The target was a PAC2 family protein from a Chloroflexota bacterium.

Target sequence: MTESEILRRLEDVGTLHKPLLVASFVRKNGINTTAAAALMHRIRSHDLQPIAQFDPEQFFDFTQSRPQVRNEDGGRVIEFPRNRVHLERATEGGRDALIVSGIEPHLRWRHFSEELTSFARSVDVEAVLILRSFPANVPHTRPVLLRLTTTSEELSGELGLPQLQPSYEGPIDIGEVVASELAASGVAIGGMTVLVPNYLGVVPNPMAVLGVTRTLDRLIGAETPTGQYEEAADNVRAQADEQMQASAEVREAVEAMEEQYESIAGGGGDEDDSGLPSVSDLLEDVERFLSNEGDRPS

Starting minibinder sequence: MDDEEDEEMKEKYMEFMKSKLKEFKKQFEEAKEEVDEEDLDIFVAKWKINLNFYMIIFRFYFEEYFGDDADEIDEIMKEAKKELR

Every structure and binding outcome described here was predicted by computation, and none was measured.

The first mutant, p.Lys20Ile/p.Phe53Val, replaced a lysine that lay against target Leu282 and formed a salt bridge with Asp285, and a phenylalanine that touched target Leu200 and Val279. Predicted binding was weaker than for the starting design, which remained the baseline. No reliable complex emerged; the lost charge pair, the missing ring or both may have been responsible.

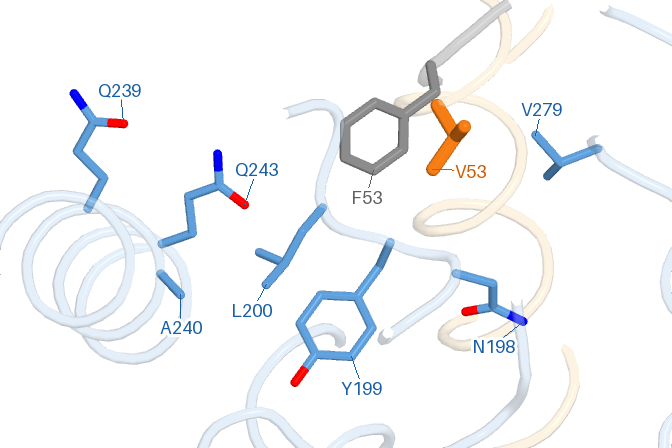
The p.Phe53Val site near target Tyr199, Leu200 and Val279, with the old side chain gray, the new one orange and target residues blue. The close-ups each come from a single predicted structure, whose polar contacts are dashed; some don't hold up in repeat predictions, and the text doesn't count them.

In p.Tyr54Trp/p.Glu72Leu, the original tyrosine on helix 2 rested on target Pro277 and Leu282, while the glutamate on helix 3 had no lasting partner on the target. Predicted binding was essentially unchanged, and the baseline stayed. Tryptophan reached the same two residues and leucine none, so the larger ring apparently added little.

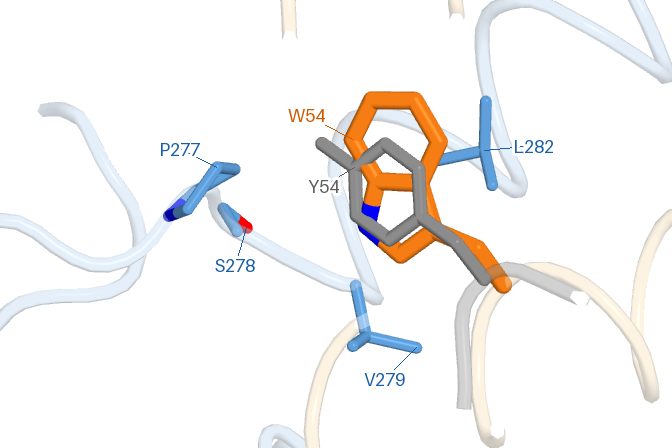
The p.Tyr54Trp site beside target Pro277, Val279 and Leu282.

The mutant p.Lys46Gly/p.Phe53Leu altered two helix 2 residues, the first touching target Met257 and the second Leu200 and Val279. It was disfavored by the calculation and could not be placed with confidence. Glycine tends to destabilize helices, and leucine may have covered less hydrophobic surface than phenylalanine.

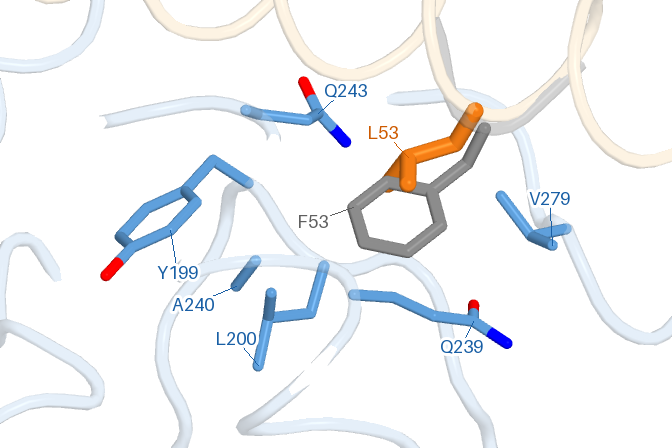
The p.Phe53Leu mutation overlaid on the baseline pose, near target Leu200 and Val279.

Before p.Trp47Met/p.Tyr65Phe, the tryptophan lay along the target's Gly275–Pro277 loop and the tyrosine met its Leu290. This mutant was predicted to bind more weakly, with no dependable pose. Flexible methionine may have been a poor substitute for a broad ring against the loop, although the lost tyrosine hydroxyl could also have mattered.

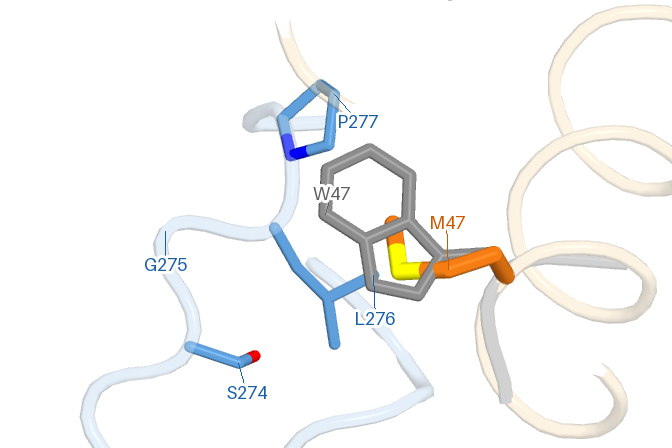
The p.Trp47Met mutation overlaid on the baseline pose, along target Gly275, Leu276 and Pro277.

The pair p.Ile49Val/p.Ile57Thr changed one isoleucine that touched target Tyr199 and Val250 and another that sat among Val279, Leu282, Leu283 and Val286. The result was expected to be a weaker binder. Its placement was uncertain, but both side chains had shrunk, and threonine would have brought a hydroxyl into hydrophobic surroundings.

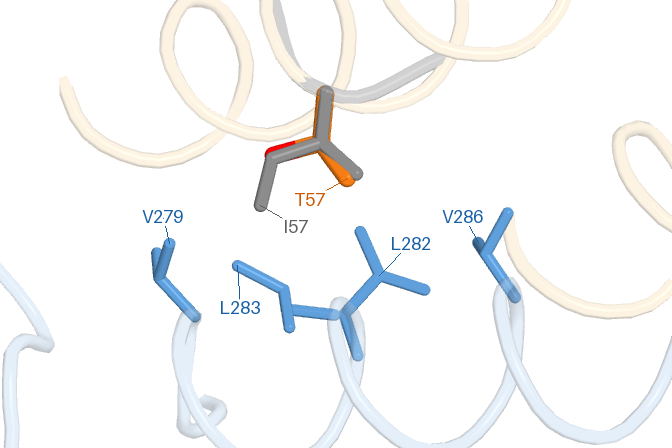
The p.Ile57Thr mutation overlaid on the baseline pose, among target Val279, Leu282, Leu283 and Val286.

Two tyrosines were replaced in p.Tyr54His/p.Tyr61Arg. Binder Tyr54 touched target Pro277 and Leu282, while Tyr61 lay against Leu283, Val286, Glu287 and Leu290 and hydrogen-bonded to Glu287. The calculation favored this mutant, and it became the baseline. Histidine kept its predecessor's partners and added target Val279. Arginine also retained its neighbors but now formed a salt bridge with Glu287, plausibly because its long stem could cover nonpolar surface while its tip met the acid. The two contributions could not be separated.

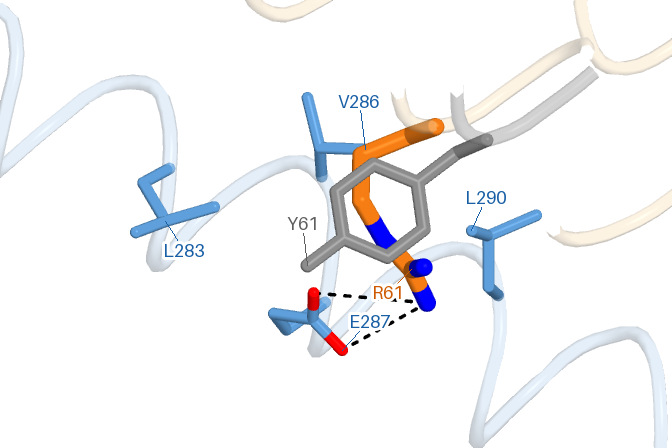
The p.Tyr61Arg site with target Leu283, Val286, Glu287 and Leu290.

On this baseline, p.Ile49Leu/p.Ile57Leu exchanged isoleucines that touched target Tyr199 and Ala253, and Val279, Leu282 and Leu283, respectively. Predicted binding was stronger, and both mutations were carried forward. The binder shifted, bringing Leu49 onto target Ala256 and Leu57 onto Leu283 and Val286. Binder Phe53 left target Leu200 for Asn137 and Ala253, and Asn52 lost its hydrogen bond to target Gln243. Since the swaps preserved size and hydrophobicity, leucine's different branching or greater helix preference may have allowed a better fit.

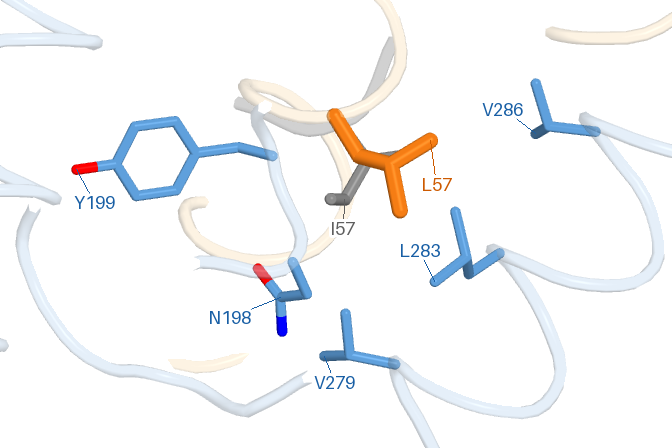
The p.Ile57Leu site, with the previous binder overlaid on the new pose, near target Val279, Leu283 and Val286.

In p.Gln27Met/p.Phe58Leu, the original glutamine only grazed target Pro277, whereas the phenylalanine spanned Leu282 and Val286. The mutant was predicted to bind much more weakly. Methionine settled on Pro277, but leucine reached only Leu282. The pose moved, and although binder Lys48 gained a salt bridge with target Glu249, Leu49 and Phe53 lost their recently acquired contacts. The ring at position 58 may have helped hold that arrangement.

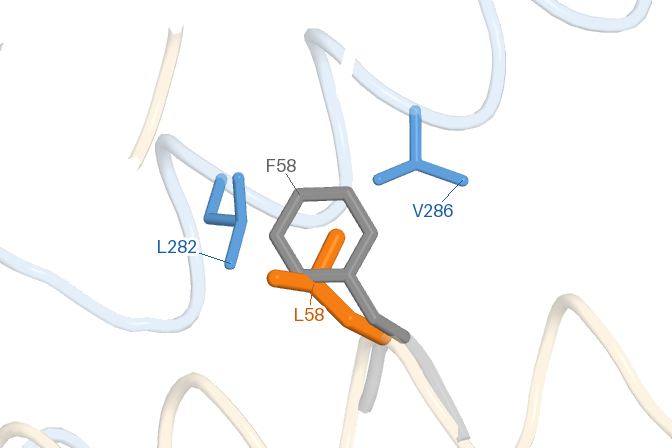
The p.Phe58Leu site, with the previous binder overlaid on the new pose, beside target Leu282 and Val286.

The mutant p.Trp47Val/p.Ile56Val replaced the tryptophan on target Leu276 and Pro277 and an isoleucine set against Tyr199, Val250 and Ala253. It was strongly disfavored by the calculation and yielded no trustworthy complex. The smaller valines probably left hydrophobic surface uncovered at one or both sites.

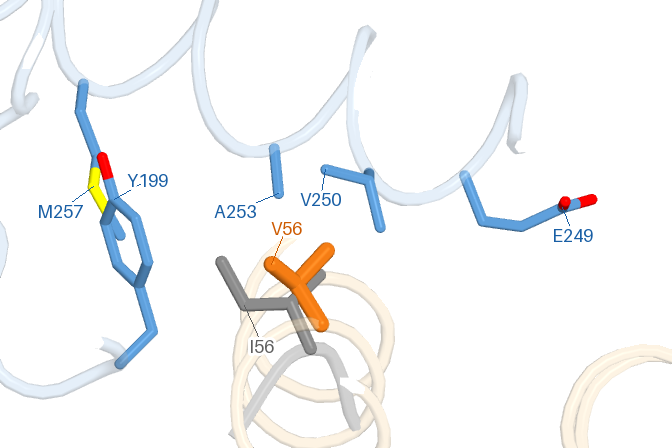
The p.Ile56Val mutation overlaid on the baseline pose, near target Tyr199, Val250 and Ala253.

The residues changed in p.Phe16His/p.Asp74Ala were a helix 1 phenylalanine resting on target Asp285, Val286 and Phe289, and a helix 3 aspartate that hydrogen-bonded to target Ser247 close to the like-charged Glu249. Predicted binding was far weaker, and the binder's position was unresolved. Any relief of repulsion was presumably outweighed by a more polar ring on a hydrophobic patch, the lost hydrogen bond, or both.

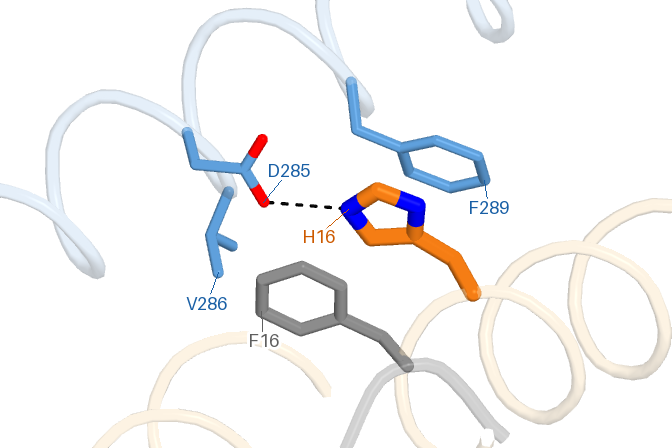
The p.Phe16His site with target Asp285, Val286 and Phe289.

With p.Met9Tyr/p.Asn52Tyr, tyrosines replaced a methionine touching target Phe289 and Glu293 and an asparagine touching Ala253. A much weaker binder was expected. Tyr9 kept both partners and hydrogen-bonded to their backbone, and Tyr52 met target Gln243. However, the binder moved, parting Lys12 from target Phe289 and Glu293, and Leu49 from Ala256. Accommodating one or both rings may have cost more than the new bonds returned.

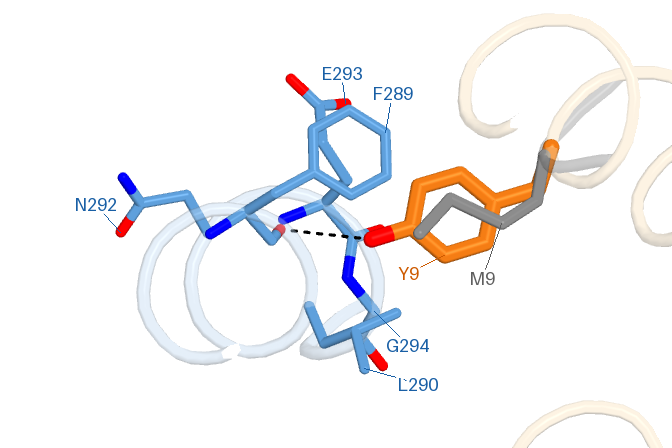
The p.Met9Tyr site, with the previous binder overlaid on the new pose, near target Phe289 and Glu293.

Next came p.His54Trp/p.Arg61His. The original histidine touched target Pro277, Val279 and Leu282; the arginine paired with target Glu287, hydrogen-bonded to the Tyr199 backbone and lay against Gly201, Val286 and Leu290. The calculation strongly disfavored the mutant and gave no reliable pose. Because tryptophan had earlier been tolerated at position 54, the likelier cause was position 61, where histidine lacked arginine's reach and dependable charge.

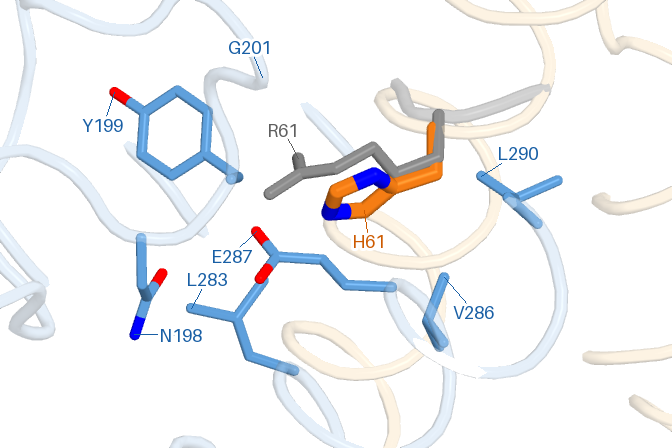
The p.Arg61His mutation overlaid on the baseline pose, near target Tyr199, Val286, Glu287 and Leu290.

The mutant p.Met9Phe/p.Asn52Ser again replaced the methionine on target Phe289 and Glu293 and the asparagine on Ala253. It was predicted to bind more tightly and became the baseline. Phenylalanine added target Leu290 to the existing contacts, while serine only brushed Ala253. Elsewhere, binder Arg59 reached target Val250 and Lys81 paired with Glu249, although the salt bridge from Lys12 to target Glu293 was lost. Compared with the two tyrosines, a purely nonpolar ring at position 9, less bulk at 52, or both seemed to fit better.

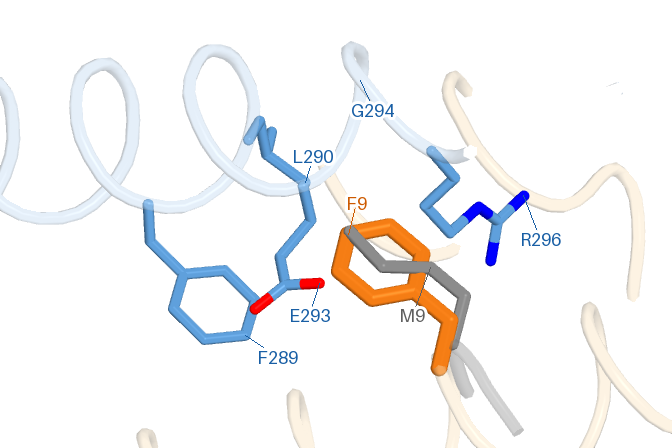
The p.Met9Phe site with target Phe289, Leu290 and Glu293.

Before p.Leu49Met/p.Phe53Gly, the leucine touched target Ala256 and the phenylalanine covered Asn137, Ala253, Ala256, Met257 and Gln260. Predicted binding was much weaker. Methionine took over most of the ring's partners, while glycine scarcely reached target Asn198 and Tyr199, and binder Asn50 lost its hydrogen bond to the target's Pro277 backbone. A flexible neighbor apparently could not replace the ring, and glycine may also have loosened the helix.

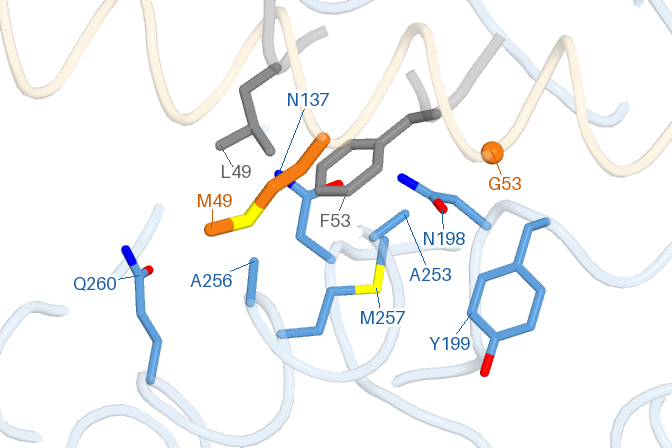
The p.Leu49Met/p.Phe53Gly sites near target Asn137, Ala253, Ala256, Met257 and Gln260.

In p.His54Trp/p.Arg59Tyr, the original histidine lay on target Pro277, Val279 and Leu282, and the arginine hydrogen-bonded to Gln243 and touched Ser247 and Val250. Predicted binding stayed about the same, so the baseline was retained. Tryptophan kept its partners and added a hydrogen bond to the target's Ser278 backbone; tyrosine touched the arginine's three partners without the hydrogen bond. Gains and losses may have cancelled. This renewed tolerance of tryptophan further implicated p.Arg61His in the earlier result.

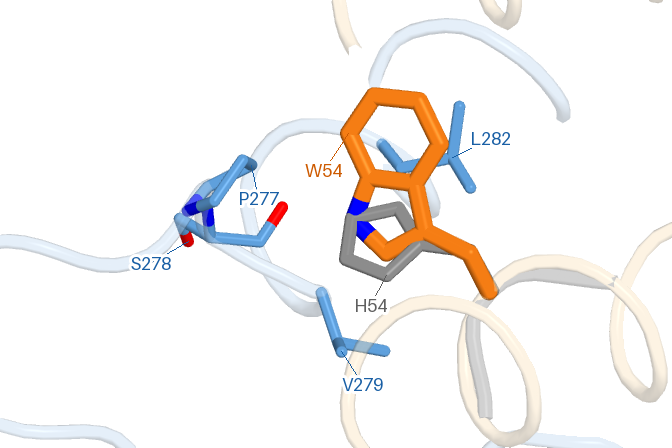
The p.His54Trp site with target Pro277, Ser278, Val279 and Leu282.

The pair p.Glu5Ala/p.Met77Phe changed a glutamate in marginal contact with target Arg296 and Pro297 and a methionine resting on Glu249. The calculation neither favored nor disfavored it appreciably, and it was not adopted. Neither new residue held a steady target contact, while binder Met55 now reached Glu249, suggesting that both positions were peripheral.

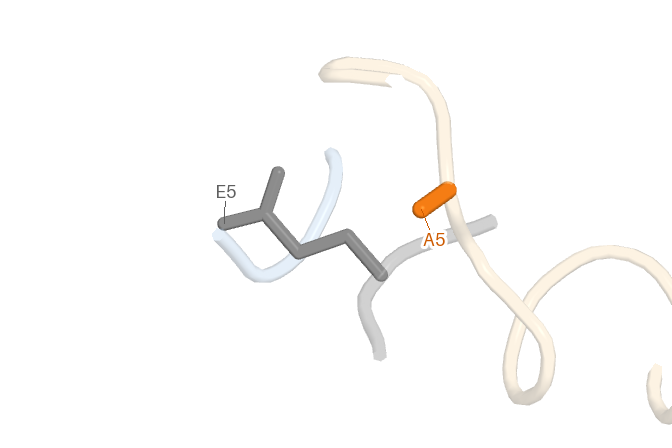
The p.Glu5Ala site, with the previous binder overlaid on the new pose and no target residue near enough to be drawn.

The best design overall was therefore p.Met9Phe/p.Ile49Leu/p.Asn52Ser/p.Tyr54His/p.Ile57Leu/p.Tyr61Arg. It had a confidently modelled interface and was predicted to bind far more tightly than the starting design.

Final sequence: MDDEEDEEFKEKYMEFMKSKLKEFKKQFEEAKEEVDEEDLDIFVAKWKLNLSFHMILFRFRFEEYFGDDADEIDEIMKEAKKELR

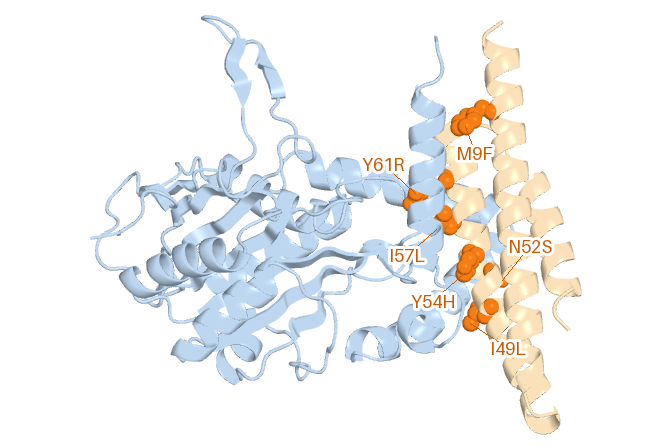
The final complex, with the target pale blue, the binder pale orange and side chains that differ from the start shown as orange spheres.

Taken together, the predictions favored a binder that covered the hydrophobic face of the target helix from Val279 to Leu290, using phenylalanine at positions 9, 16 and 58 and leucine at 57, with Trp47 on the preceding loop. A second surface, around target Val250, Ala253 and Ala256, was served by the binder's nonpolar Leu49, Phe53 and Ile56. Long, positively charged side chains suited the acidic margins, notably binder Arg61 at target Glu287, alongside Lys20 at Asp285 and Lys81 at Glu249 and Glu252. Position 54 accepted several rings, and a small residue suited the design at 52. The calculations disfavored mutants that shrank the side chains at 47, 53, 56 or 58, put polar groups at 16 or 57, shortened Arg61, or placed tyrosines at both 9 and 52. Because mutations were always made in pairs, these preferences for individual positions remained inferences.